Engineer: The target is a lipocalin-like domain-containing protein from an Acidobacteriota bacterium: MLAMSVVPSSVRAACTNHTGAGTWGFSTSGSIPAIGAVAATGIFTQDVSGKITGKQTRSLNGDIADETFTGTGTINPDCTGTATIQVFESGVLVRTTTLNVVYDDGGREARAVFTSLVLADGTSLPTIITFEARRVFPKKSD

The starting nanobody, numbered sequentially along its chain, is: QVQLVESGGGLVQVGGSLRLSCVVSGSITIVIYMGWYRQAPGKRREMVADISLGGSIDYAGSVKGRFTISRDNAKKTSYLQMNNVKPEDTGVYYCRLLSMRTYWGQGTQVTVSS

Co-folded model of the target and the binder:
Amino acid sequence: MLAMSVVPSSVRAACTNHTGAGTWGFSTSGSIPAIGAVAATGIFTQDVSGKITGKQTRSLNGDIADETFTGTGTINPDCTGTATIQVFESGVLVRTTTLNVVYDDGGREARAVFTSLVLADGTSLPTIITFEARRVFPKKSD
Amino acid sequence: QVQLVESGGGLVQVGGSLRLSCVVSGSITIVIYMGWYRQAPGKRREMVADISLGGSIDYAGSVKGRFTISRDNAKKTSYLQMNNVKPEDTGVYYCRLLSMRTYWGQGTQVTVSS
């Protein structure tokens, strides 16, 4: 027989998939050693299932382009999470990235670092890129 | 369509010099790596030199100190300066470009004669 544990009532409020749901403005900055300095800014939505859709303007060592992206995110009770993002230029997949994320300020802000970048042909590039996001439309505070 | 056109190949005497060029034509957004590979008869294609947009350069040990790779990002062109050439440098030299995917040139013959 399996014993079931009950979590004590003193457990603090935790993050859920709803924590990431909404519309977010963001920026990224850092470097890709094979490319140089990089930055981006954009907007995305995340739904309660963790589906991500967005667009950005990015600079890769001064080469400017507009991109769209789709992806998925998972949020842990401790307000950490991960995301996997497919990035497109003119509808063509150009790279896939992964991120480790932290949600803070009551879920109004998020911070992350890129953990991988793989080009469409499977080439992996090291990255040193941070991500900062804030809700475009903050939820009403109590 | 993206095309890579090599030029500058040909016959060169042992100890001489040759400069290869590779020009990228067509619509391409960013060129991350430009490089040169070579294939001698009966051998596998091997890397000779590679240069990243970020400035990193890599050479095969057999050409280090003799060959120099450079790139002109405005012209989307790479150059391979081959100095003090040896008979083992004979082969077909291929331009390679990594953008969001890999592209190859048709190759240019380099023949080192005594």

Analyst: Every complex is modeled, so structures and binding outcomes alike are predictions rather than measurements.

Engineer: Does Leu98→Arg + Arg101→Phe, in CDR3, make the binder less effective?

Analyst: Yes, it is predicted to be less effective. Leu98 rests against the target's Leu119 and Thr123, while Arg101 has no lasting contact. The variant has no reliable pose, so neither change can be singled out. The start remains the working design.

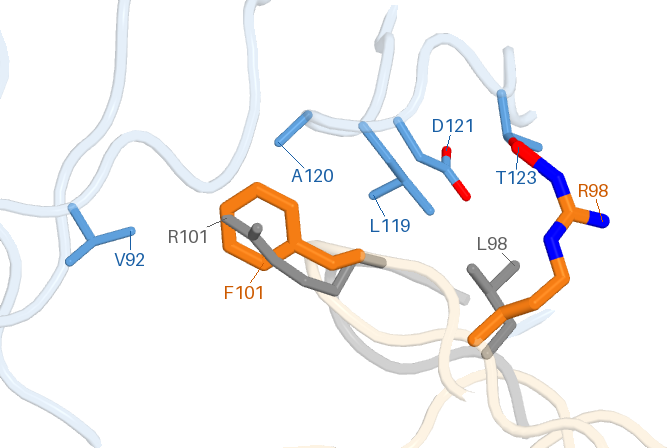
Leu98→Arg + Arg101→Phe near target Leu119, Asp121 and Thr123, with old side chains gray, new ones orange and target residues blue. Dashes in these pictures mark polar contacts in a single prediction; a bond that most other predictions lack is treated as absent in the text.

Engineer: Does Gly54→Tyr + Arg101→Thr improve recognition of the target?

Analyst: No, predicted recognition worsens sharply. Gly54, in CDR2, makes a backbone-to-backbone hydrogen bond with Ala34 in a target loop. Tyrosine may crowd that close approach, but Arg101 changes too, and the complex is too uncertain to tell.

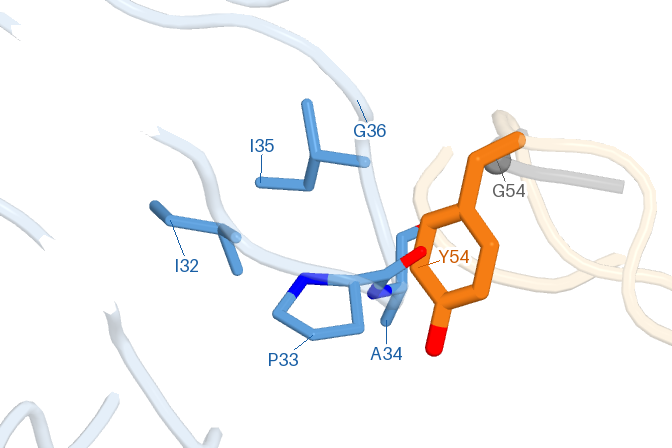
Gly54→Tyr, overlaid on the earlier pose, near target Pro33, Ala34 and Ile35.

Engineer: True or false: Tyr33→Thr + Leu98→Pro would boost affinity.

Analyst: False; predicted affinity falls steeply. Tyr33, in CDR1, lies against the target's Ala34 and Leu125. No convincing pose emerges. Threonine offers less surface than the ring and proline constrains the CDR3 backbone, so either could be responsible.

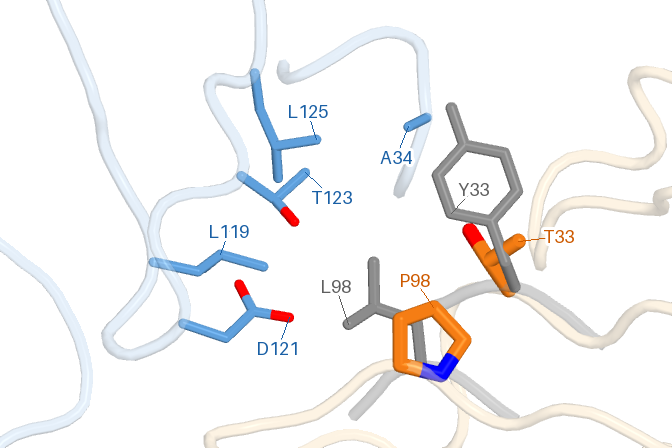
Tyr33→Thr + Leu98→Pro, overlaid on the earlier pose, near target Ala34, Leu119 and Leu125.

Engineer: Weaker or stronger with Ile32→Trp + Gly54→Met?

Analyst: Much weaker, as modeled. The binder's Ile32, in CDR1, touches the target's Ala34 and Ile35, the same loop that Gly54 meets. Both replacements add bulk, which may obstruct the fit, though the variant's placement is uncertain.

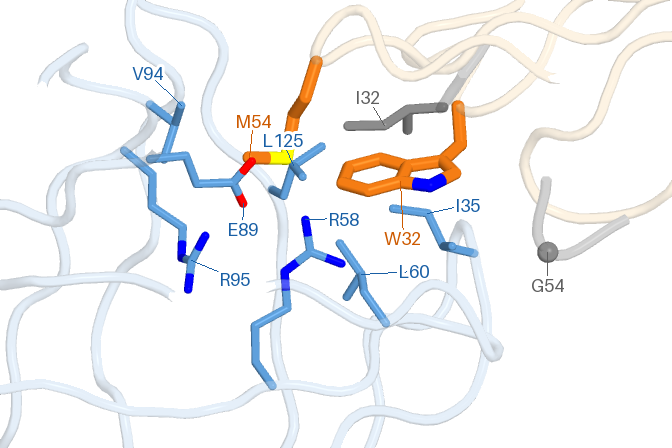
Ile32→Trp + Gly54→Met with target Ile35, Leu60, Val94 and Leu125.

Engineer: Would Met100→Arg be expected to raise or lower binding?

Analyst: Raise it, most likely. Met100, in CDR3, leans on the target's Val94. Arginine keeps that contact and adds a salt bridge to Glu89 on a target strand. Its long stem and charged tip plausibly suit a nonpolar patch beside an acid. The binder's Ile32 also gains target Leu125, while Ile30 loses target Asp63. This becomes the working design.

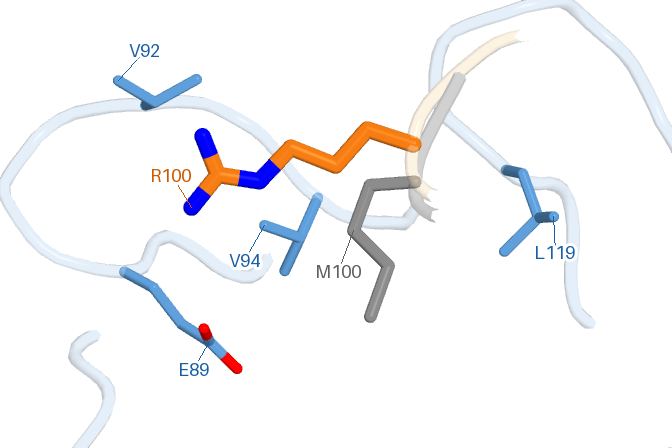
Met100→Arg beside target Glu89 and Val94.

Engineer: Does Ser52→Asn + Arg101→Ile make it a less effective binder?

Analyst: Yes, far less effective in the prediction. Ser52, in CDR2, sits against the target's Ala34, and Arg101 only grazes Asp121. Asparagine may be too large so near the loop, but with paired changes and no dependable pose, that is a guess.

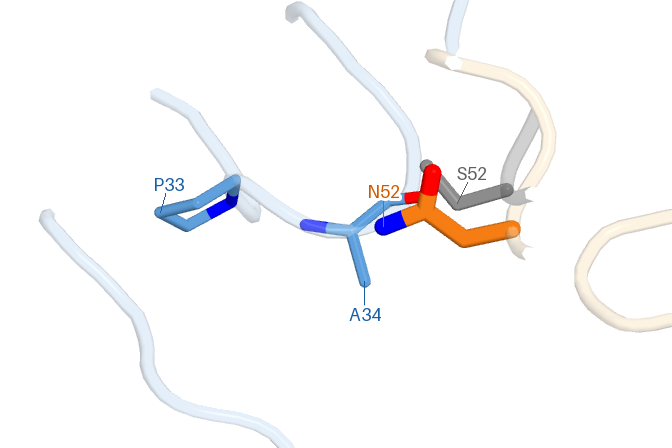
Ser52→Asn beside target Pro33 and Ala34.

Engineer: Does Leu98→Trp give better recognition?

Analyst: No, computed recognition is much worse. Leucine fits against the target's Leu119 and Thr123, whereas the tryptophan variant finds no clear placement. Both side chains are hydrophobic, which suggests that size and shape matter here.

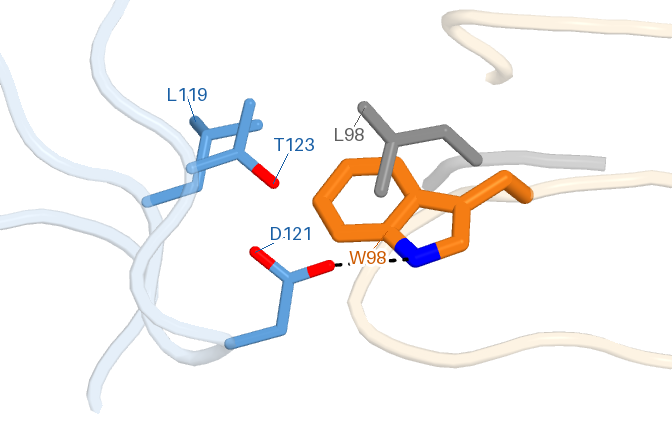
Leu98→Trp near target Leu119, Asp121 and Thr123.

Engineer: True or false: Ile32→Leu + Tyr33→Phe + Gly54→Ala would increase affinity.

Analyst: True, predicted affinity goes up. Leu32 keeps the target's Ile35 but gives up Ala34, Leu119 and Leu125. The ring at binder position 33 moves from target Ala34 to Ile35 and Leu125, nonpolar neighbors suited to phenylalanine. Ala54 retains the backbone bond and nestles against target Ala34 and Ile35.

Elsewhere, Ser52 gains a hydrogen bond to the target's Ala34 backbone as Leu53 loses its own and meets target Asn61. Ile30 regains target Asp63, and Leu98 leaves target Leu119 and Thr123. The fit may be snugger overall, but no single change can take credit. All three enter the working design.

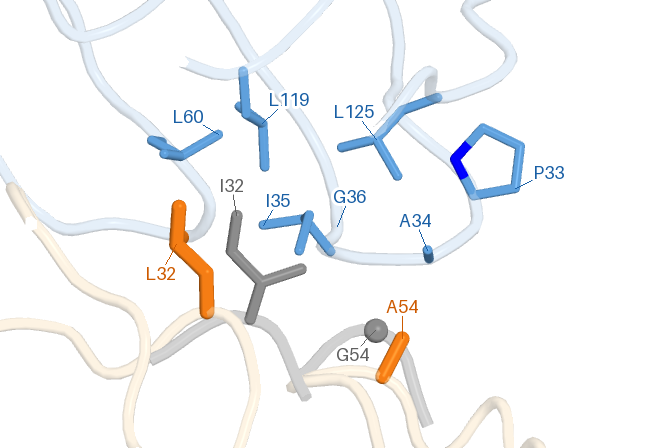
Ile32→Leu and Gly54→Ala around target Ala34 and Ile35.

Engineer: Is binding weaker or stronger with Thr29→Ser + Phe33→Met?

Analyst: Predicted to be much weaker. Thr29, in CDR1, hydrogen-bonds to the target's Asp63, which serine only brushes. Methionine loses the ring's hold on target Ile35 and Leu125. Leu98 recovers target Leu119, but that apparently cannot offset the losses.

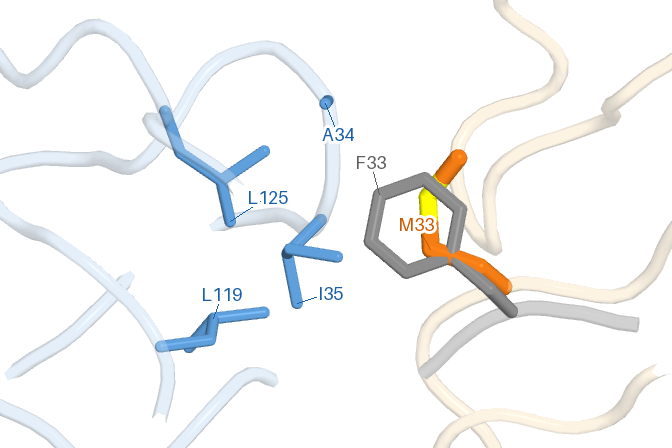
Phe33→Met near target Ile35, Leu119 and Leu125.

Engineer: Should Thr29→Tyr + Leu32→Gln + Leu98→Tyr raise or lower binding?

Analyst: Lower it substantially, by prediction. The binder docks differently. Tyr29 trades the bond to target Asp63 for contacts with Leu60, Glu89 and Val94 and a hydrogen bond to Arg95. Gln32 meets target Leu119 instead of Ile35, and Tyr98 loses leucine's contact with target Asp121. New contacts in another pose need not make up for the old ones.

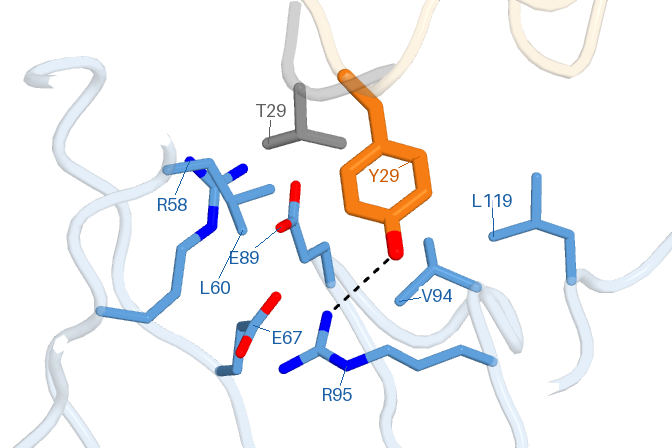
Thr29→Tyr, with the old binder laid onto the new pose, near target Leu60, Glu89, Val94 and Arg95.

Engineer: Is the binder less effective with Phe33→Val alone?

Analyst: Yes, far less effective, as computed. Phenylalanine spans the target's Ile35 and Leu125, and with valine there is no trustworthy pose. Valine is nonpolar but probably too short. The threonine and methionine variants also fit a preference for a ring here.

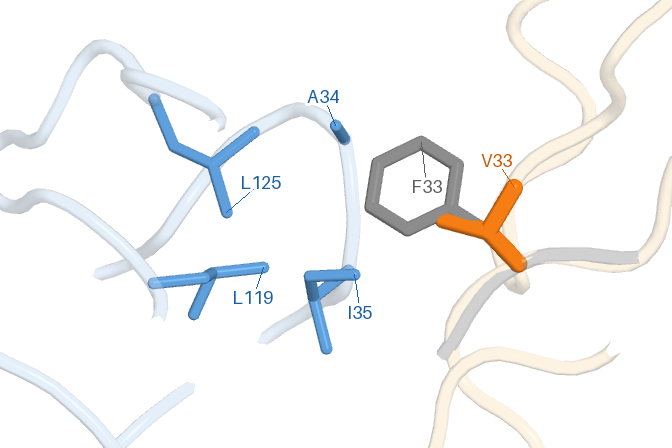
Phe33→Val, overlaid on the earlier pose, near target Ile35 and Leu125.

Engineer: Does Arg96→His improve recognition?

Analyst: No, modeled recognition worsens. Arg96, in CDR3, forms a salt bridge with Asp121 in a target loop. Histidine makes no stable contact, presumably because it is shorter and mostly uncharged.

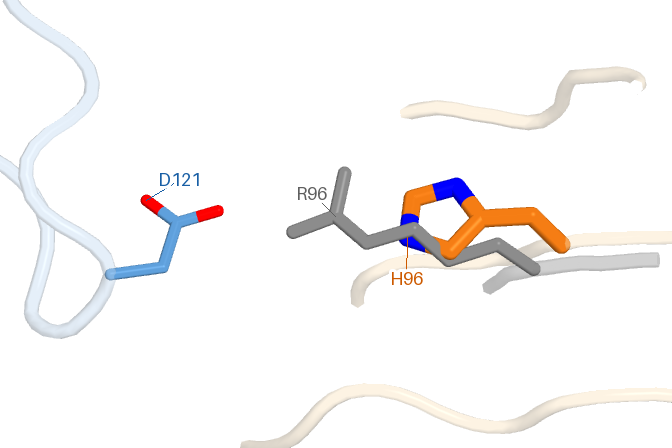
Arg96→His with target Asp121.

Engineer: True or false: Leu98→Arg, by itself this time, would boost affinity.

Analyst: False; predicted affinity drops greatly. Where leucine simply rests on the target's Asp121, arginine forms a salt bridge with it and a hydrogen bond to Thr123. These contacts don't explain the loss. Possibly burying another charge near an acid already paired with the binder's Arg96 costs more than it returns.

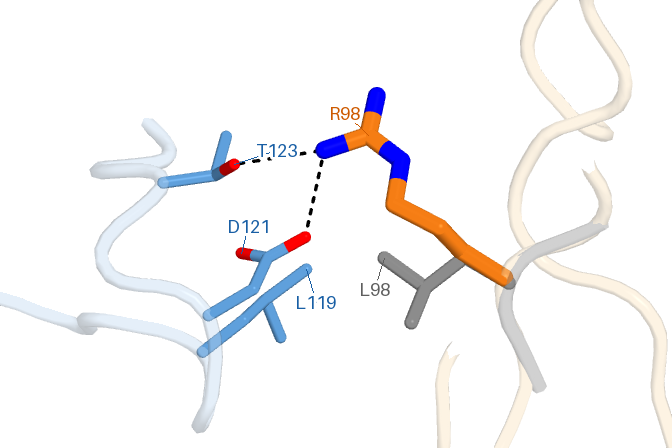
Leu98→Arg beside target Asp121 and Thr123.

Engineer: Weaker or stronger with Leu32→Trp?

Analyst: Weaker, the prediction says. Tryptophan keeps the target's Ile35 and reaches Leu60 and Leu119. Phe33 gains target Ala34, and Leu98 gains target Leu119 and Thr123. However, Ile30 loses target Leu60 and Leu53 loses target Asn61, so the large ring may win its contacts by displacing neighbors.

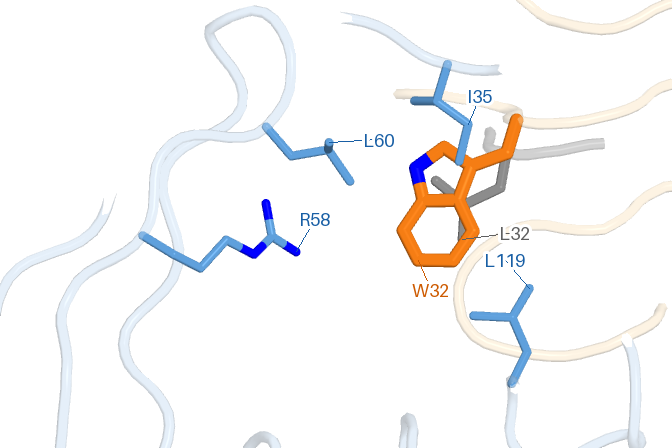
Leu32→Trp among target Ile35, Leu60 and Leu119.

Engineer: Would Ser52→Pro + Ala54→Val be expected to raise or lower binding?

Analyst: Lower it greatly, most likely. Both original residues hydrogen-bond to the backbone of the target's Ala34, and the variant lacks a credible pose. Proline cannot donate a hydrogen bond and branched valine may crowd the loop, but their effects can't be separated.

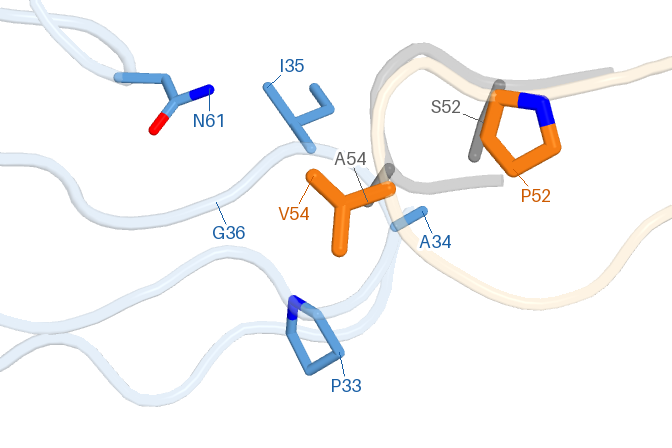
Ser52→Pro + Ala54→Val near target Pro33, Ala34 and Ile35.

Engineer: Does Ile30→Leu + Thr102→Val leave the binder less effective?

Analyst: No, it is predicted to be more effective. Leu30, in CDR1, keeps isoleucine's contacts with Leu60 and Asp63 on a target strand. In CDR3, Val102 settles against target Asp121, which threonine only skims. Phe33 and Leu98 both gain target Leu119, although Phe33 releases Ile35. These similar-sized replacements may refine the packing, with the credit unresolved. Both join the working design.

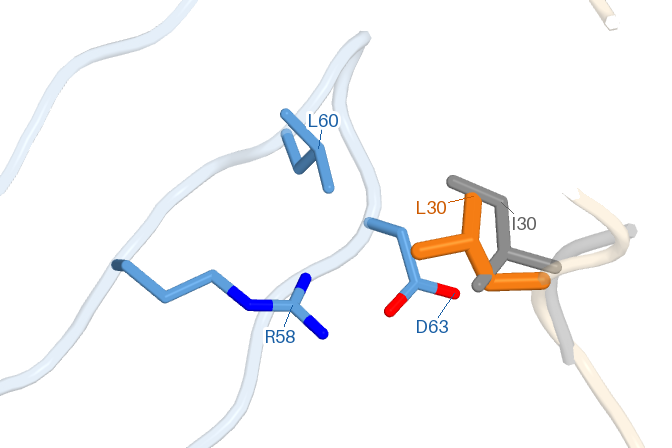
Ile30→Leu beside target Leu60 and Asp63.

Engineer: Is recognition improved by Thr29→Ile + Leu30→Tyr + Arg96→Lys?

Analyst: No, predicted recognition is far worse. Tyr30 still touches the target's Leu60 and Asp63, and Lys96 preserves the salt bridge to Asp121. Ile29, lacking a hydroxyl, loses the hydrogen bond to target Asp63. That is the visible loss, though the other changes may contribute.

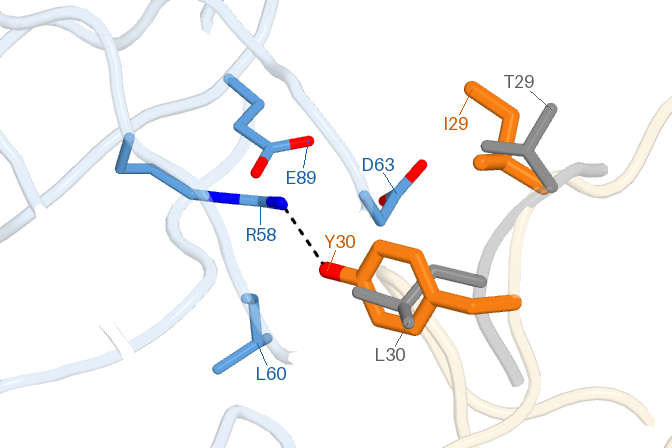
Thr29→Ile and Leu30→Tyr near target Leu60 and Asp63.

Engineer: True or false: Leu30→Phe + Ala54→Pro + Leu98→Gln would raise affinity.

Analyst: False; computed affinity falls a long way, and the pose is unresolved. Phenylalanine adds bulk by the target's Leu60, proline removes a backbone NH by Ala34, and glutamine puts a polar group by Leu119. Any of these could hurt, and none is kept.

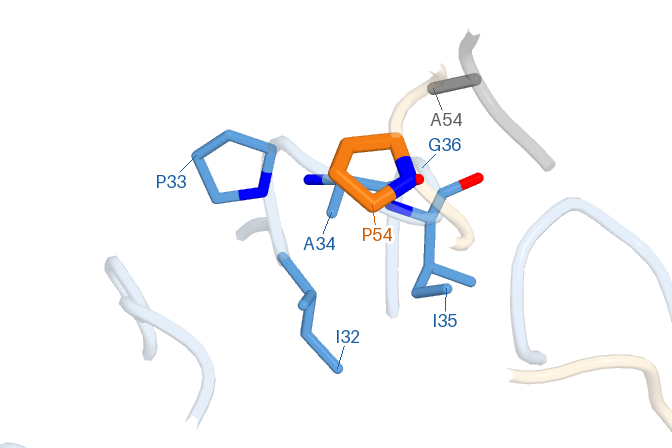
Ala54→Pro, overlaid on the earlier pose, near target Pro33, Ala34 and Ile35.

Engineer: Which design comes out best overall?

Analyst: The one with Ile30→Leu + Ile32→Leu + Tyr33→Phe + Gly54→Ala + Met100→Arg + Thr102→Val. It is predicted to bind far better than the start, with a confidently modeled interface: QVQLVESGGGLVQVGGSLRLSCVVSGSITLVLFMGWYRQAPGKRREMVADISLAGSIDYAGSVKGRFTISRDNAKKTSYLQMNNVKPEDTGVYYCRLLSRRVYWGQGTQVTVSS

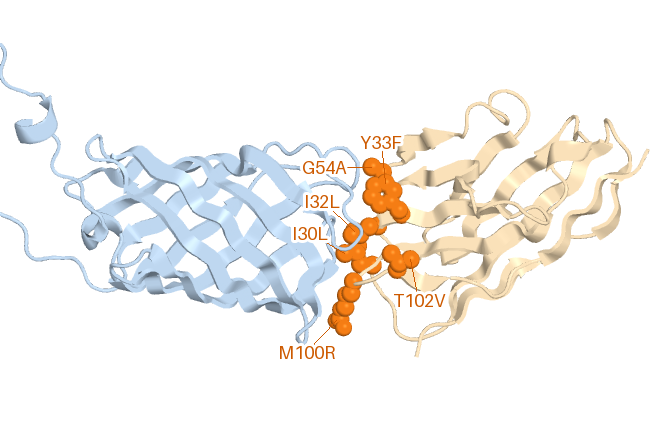
The whole final complex, with the target pale blue, the binder pale orange and side chains that differ from the start as orange spheres.

Engineer: What does this target want from a binder?

Analyst: The predictions favor well-fitted nonpolar side chains on the target's Ile35, Leu60, Leu119 and Leu125, supplied by the binder's Leu30, Leu32, Phe33, Leu53 and Leu98. They also favor small residues at binder positions 52 and 54, where serine and alanine hydrogen-bond to the backbone of target Ala34.

Among the target's acids, Asp63 takes a hydrogen bond from binder Thr29, and Asp121 a salt bridge from binder Arg96, with Val102 alongside. The binder's Arg100 lies against target Glu89 and Val94, although its salt bridge is absent from the final model.

The predictions argue against shrinking the ring at binder position 33, putting tryptophan at 32, replacing Leu98 with something bulky or charged, and removing the charge at 96. Bulk or proline at 52 and 54, and replacing Thr29, also look unfavorable, though those changes only appear in combinations. An added contact, even a salt bridge, does not ensure better predicted binding.